# Editing a minibinder against alkylmercury lyase

The target is bacterial alkylmercury lyase: MESDLDVTYATIMQEIVATGVAPHYAELAPRLGISPNEALNRIESILAITPGWMHPGTDYIASFPPFNNQPTAYRITVRGEQRWFAQCGFEALACSWMFPGEIVDINAPCLLGDDSLHLKMKDGELVLVDPETIVGYTRSRLGMEEPDQPFR

The starting binder has 92 residues: MKKTLLDVYEIAKKTKEEKEKELKEKYGDNEYLFGIIVFESMNGNIVAIIKAIRIPEDAKDKNEPVGLSIIVLEYDPDEDEPVREVTFENFR

The site is largely helical. Target F90, A94, W97 and M98 form a hydrophobic patch beside P65 and P66, while another target helix presents D6, Y9, Q14 and V17. The binder meets this surface with a β-sheet and its first helix.

Every structure and outcome here is a computed prediction that no experiment has verified. Each round makes substitutions in the best binder so far, called the parent.

## Round 1: F39W/F88R

Binder F39, on strand 1, nestles among target P66, A94, W97 and M98, while binder F88, on strand 4, grazes target Y137. With F39W/F88R, predicted association is less favorable than the parent's. The variant cannot be placed confidently on the target. Tryptophan may be too large for the pocket, though the arginine could also contribute.

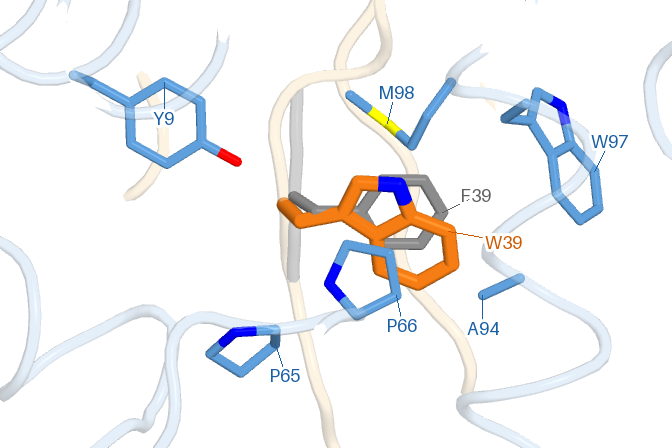
F39W laid onto the parent's pose, with the old side chain gray, the new one orange, and target residues including P66, A94, W97 and M98 blue. In every panel, a dashed line is a polar contact in that particular model; the text counts only contacts that most of the models share.

## Round 2: I37F/T87V

On strand 1, binder I37 rests against target P65, F90 and E91. Binder T87, on strand 4, has no lasting contact. Of parent and variant, the better predicted binder is the parent. No reliable pose emerges, perhaps because a rigid ring fits poorly in the isoleucine's space, although neither substitution is tested alone.

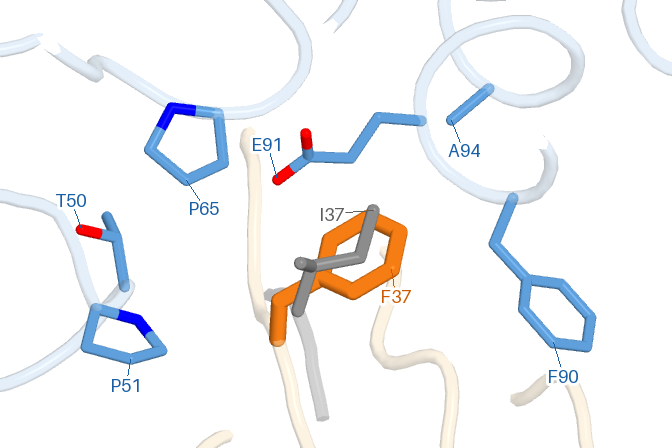
I37F beside target P65, F90 and E91.

## Round 3: T87I

Binder T87, which has no steady partner on the target, trades its hydroxyl for more hydrocarbon. Under T87I, predicted binding is essentially unaffected, and the parent stays. The pose shifts, but isoleucine finds no partner either, which probably explains the tie.

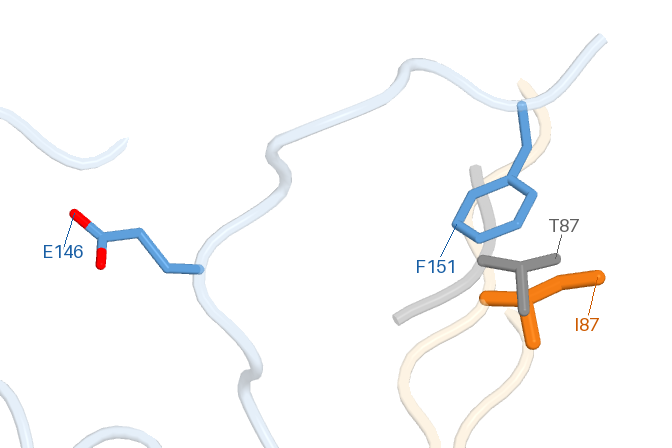
T87I with target E146 and F151.

## Round 4: E40F/R84Y

Binder E40, on strand 1, lies against target Y9, makes a backbone hydrogen bond to it, and sits near the like charge of target D6. Binder R84, on strand 4, hydrogen-bonds to the backbone of target D123. The prediction places E40F/R84Y below the parent, without a dependable pose. Any relief of charge repulsion may be outweighed by an awkward ring or the loss of arginine's hydrogen bond.

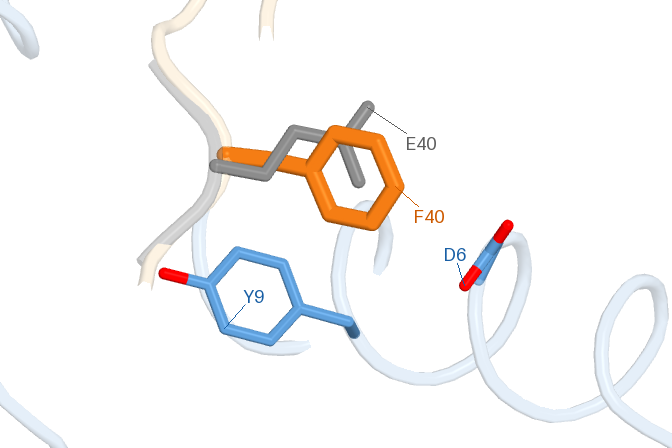
E40F next to target D6 and Y9.

## Round 5: F39Y

This substitution adds a hydroxyl to binder F39, the ring among target P66, A94, W97 and M98. If F39Y goes ahead, the parent is expected to remain the better binder. The variant's placement is uncertain. A likely reason is that this nonpolar pocket offers a hydroxyl neither room nor a hydrogen-bonding partner.

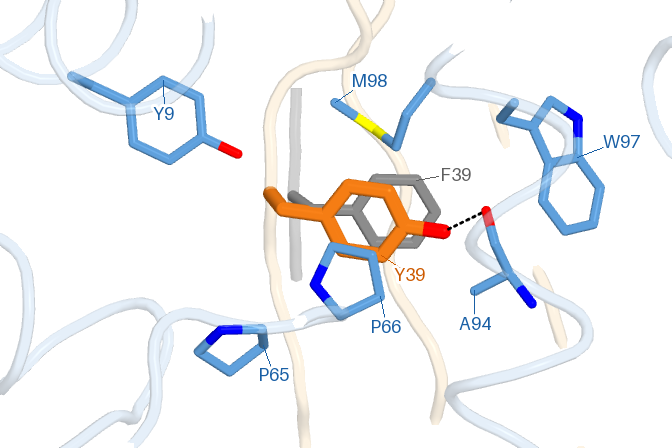
F39Y among target P66, A94, W97 and M98.

## Round 6: I49Y

Binder I49, on strand 2, touches target A94. Given I49Y, the binder is predicted to bind worse. No convincing complex forms in the model, suggesting that a broad, polar-tipped ring is hard to fit between the sheet and the target helix.

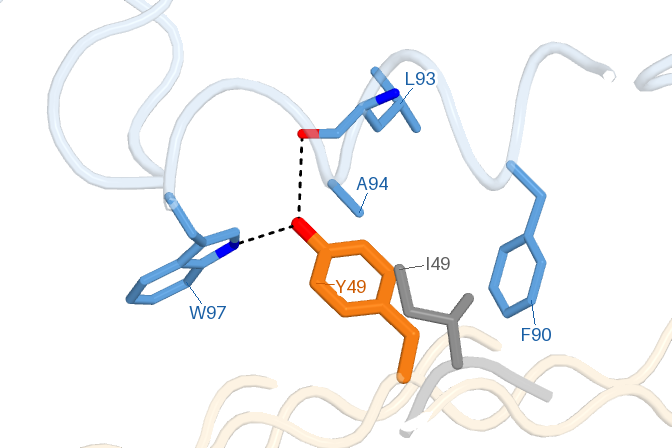
I49Y facing target F90, L93, A94 and W97.

## Round 7: V47M

Binder V47, also on strand 2, leans on target W97. With V47M, modelled association is on par with the parent's, so valine stays. Methionine keeps the W97 contact in a shifted pose. Binder P65 now reaches target L112, but binder F39 loses target W97 and binder N43 loses target P100, so gains and losses may cancel.

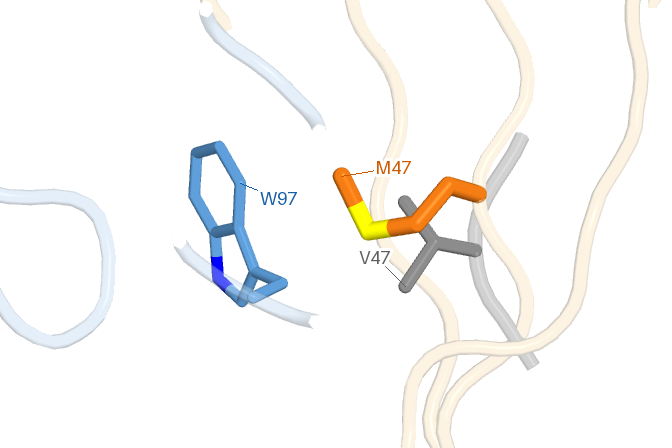
V47M against target W97.

## Round 8: L6E

Binder L6, on helix 1, contacts target I49. Between the parent and L6E, the better predicted binder is the variant, which becomes the new parent. Glutamate still touches target I49, and the pose shifts. No new hydrogen bond or salt bridge appears, so the contacts leave the gain unexplained.

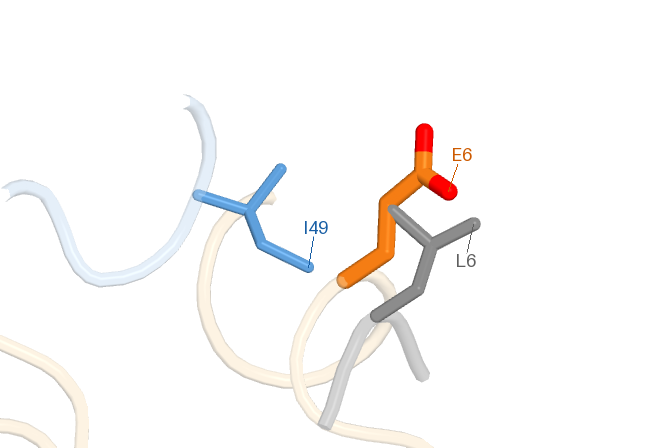
L6E beside target I49.

## Round 9: V72T

Binder V72, on strand 3, sits against target W97. Under V72T, predicted binding is far worse, and the pose is no longer trustworthy. Threonine has nearly the shape of valine, with a hydroxyl replacing one methyl. That points to polarity as the problem: burying a hydroxyl costs it contact with water, and the tryptophan probably offers little in return.

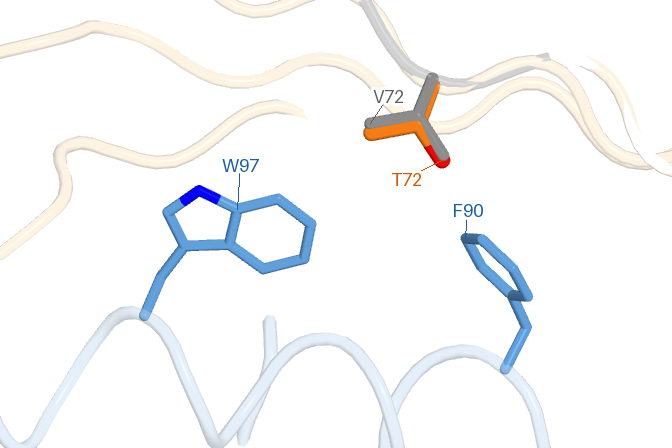
V72T laid onto the parent's pose, near target F90 and W97.

## Round 10: K51G

In the current parent, binder K51 on strand 2 only brushes target C88. The computed result puts K51G below the parent, with no well-defined pose. So light a contact hardly explains the drop. Glycine is flexible and a poor strand former, so it may loosen the binder's sheet.

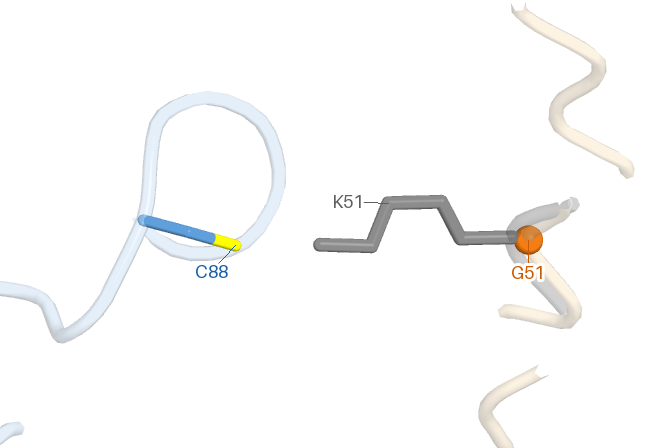
K51G laid onto the parent's pose, near target C88.

## Round 11: I36K

Binder I36, on strand 1, makes glancing contact with target T50 and P51. If I36K is made, the parent is predicted to be the better binder by far. The model finds no secure placement for the variant. Isoleucine may matter mainly for supporting the binder's own strand, a job that suits a charged, flexible lysine poorly.

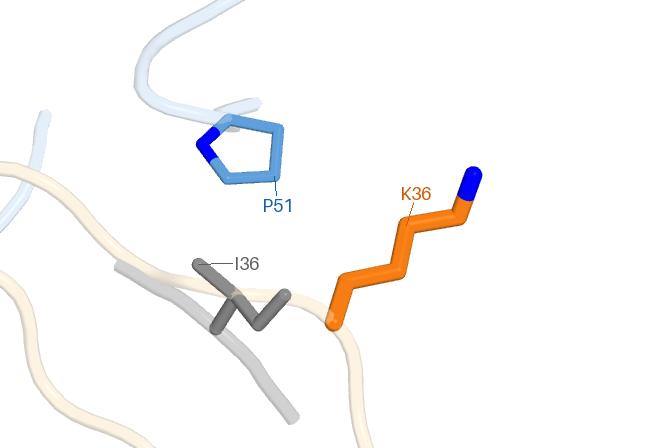
I36K laid onto the parent's pose, beside target P51.

## Round 12: I49M/F88T

Binder I49 now contacts target F90 and A94, and binder F88 rests on target Y137. Given I49M/F88T, the binder is expected to bind far worse. There is no reliable pose to inspect. Losing the aromatic contact with Y137 could be costly, but this round cannot separate the two substitutions.

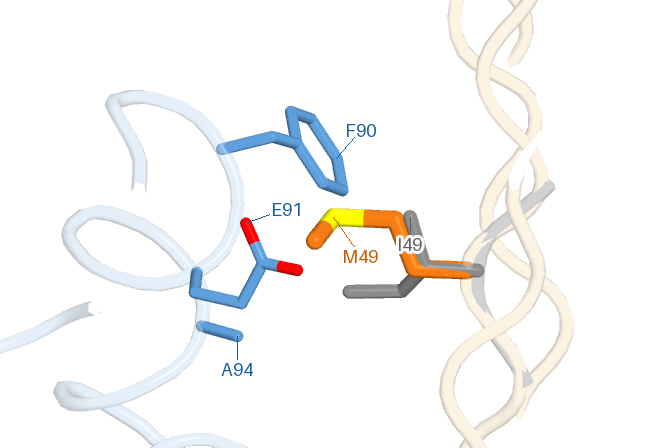
I49M laid onto the parent's pose, with target F90, E91 and A94.

## Round 13: E40M/I49M

Binder E40 lies along target Y9 and makes a backbone hydrogen bond to it, while binder I49 meets target F90 and A94. With E40M/I49M, predicted association is strongly favored over the parent's, and both substitutions are carried forward alongside L6E.

Binder M40 keeps both interactions with target Y9 and adds packing against target D6. Binder M49 holds target F90 and A94 and extends to W97. As the pose shifts, binder L5 gains packing and a backbone hydrogen bond with target D6, and binder M42 picks up target Q14. Binder E6 leaves target I49, and binder V38 loses its packing against target T50.

Methionine is uncharged and flexible, so it may suit the acidic neighborhood of target D6 and bend into spaces that rings cannot. Neither substitution can take the credit alone. Because I49M also appears in round 12, that loss probably reflects F88T or the particular pairing.

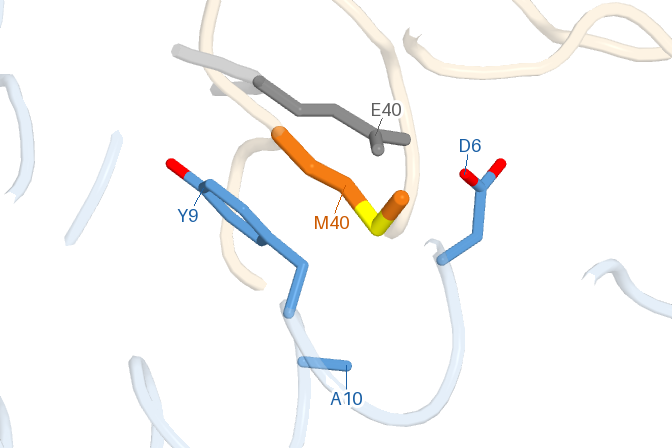
E40M with target D6, Y9 and A10.

## Round 14: V38I

Binder V38, on strand 1, shares a backbone-to-backbone hydrogen bond with target T50. The prediction puts V38I level with the parent, which is kept. The bond survives a shift in pose, and binder E6 gains contact with target L5. A main-chain interaction presumably has little to gain from one more side-chain carbon.

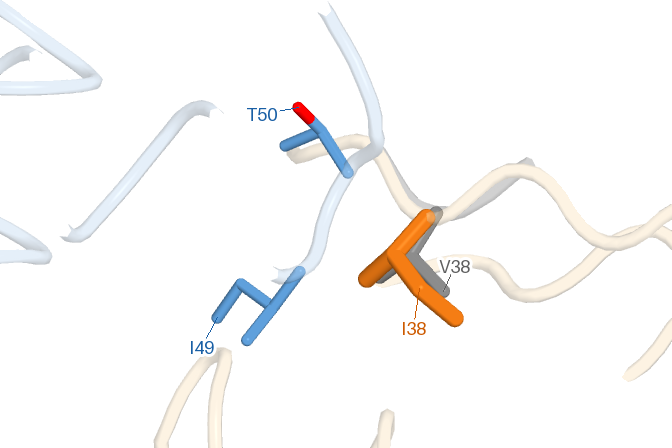
V38I alongside target I49 and T50.

## Round 15: E85K/T87I

Binder E85 and T87 both lie on strand 4, without persistent target contacts. If E85K/T87I goes ahead, the variant is expected to match the parent, so it is not adopted. Neither new side chain engages the target, which likely explains why even a charge reversal makes so little difference.

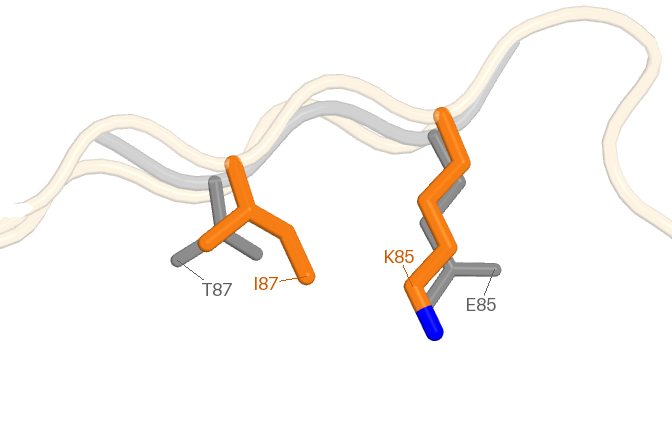
E85K and T87I, with no target residue close enough to draw.

## Round 16: E85K

Here binder E85, which has no regular target partner, changes alone. Given E85K, the binder is predicted to bind about as before, and the parent stays. Lysine makes no steady contact either. Binder M49 loses target W97 without evident cost, hinting that this one contact is dispensable.

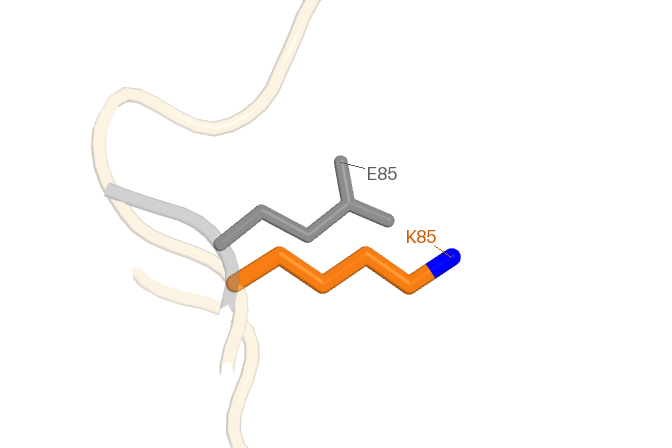
E85K, with no target residue near enough to show.

## Round 17: F39N/G67N

Binder F39 still sits among target P66, A94, W97 and M98, while binder G67 lies in a loop without stable target contact. With F39N/G67N, predicted association is disfavored relative to the parent.

Binder N39 keeps target P66 and M98 but loses A94 and W97, and binder N67 finds no partner. In the shifted pose, binder S41 also loses target W97, binder M42 trades target M98 for M13, and binder E6 meets target L5. Small, polar asparagine probably underfills the pocket, though an effect of G67N cannot be excluded.

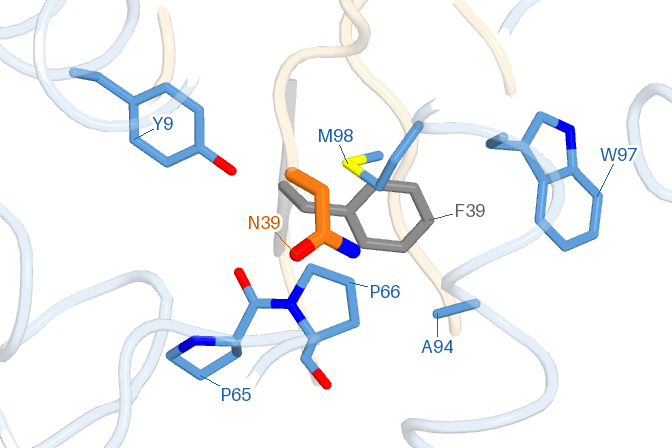
F39N among target P66, A94, W97 and M98.

## The final design: L6E/E40M/I49M

The best design comes from round 13. It has a confidently modelled interface and is predicted to bind far better than the start.

Its sequence is: MKKTLEDVYEIAKKTKEEKEKELKEKYGDNEYLFGIIVFMSMNGNIVAMIKAIRIPEDAKDKNEPVGLSIIVLEYDPDEDEPVREVTFENFR

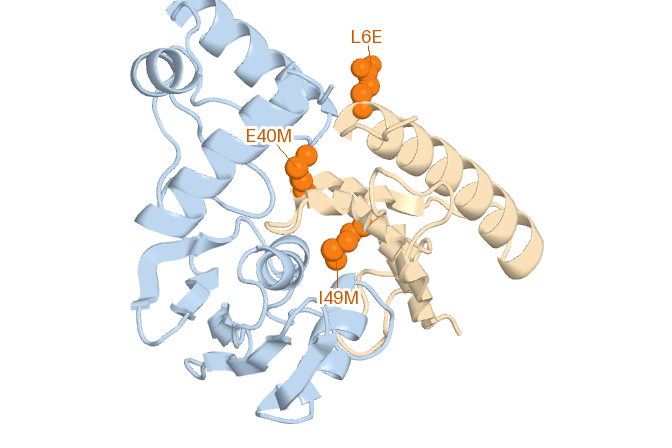
The final complex, with the target pale blue, the binder pale orange, and the side chains changed by L6E/E40M/I49M as orange spheres.

## What this target wants from a binder

The predictions favor a sheet that covers target F90, A94, W97 and M98 with closely fitting nonpolar side chains. On the binder, that means phenylalanine at 39, isoleucine at 37, valine at 72, and valine or methionine at 47. Methionines at binder 40 and 49 are favored as a pair, and binder M42 extends the interface to target Q14, V17, M98 and P100.

Hydrogen bonds complete the site, joining binder V38 to target T50 through their backbones, binder E74 to target W97, and binder R84 to the backbone of target D123. Glutamate is favored over leucine at binder 6 for unclear reasons, while the changes tried at binder 38, 85 and 87 make little difference.

The predictions argue against adding a hydroxyl at binder 39 or 72, or placing tyrosine at 49. Variants with tryptophan or asparagine at 39, phenylalanine at 37 or 40, or a replacement for F88 also fare worse, though each carries a second substitution. Lysine at binder 36 and glycine at 51 are disfavored too, a reminder that a strand residue can matter even when it scarcely meets the target.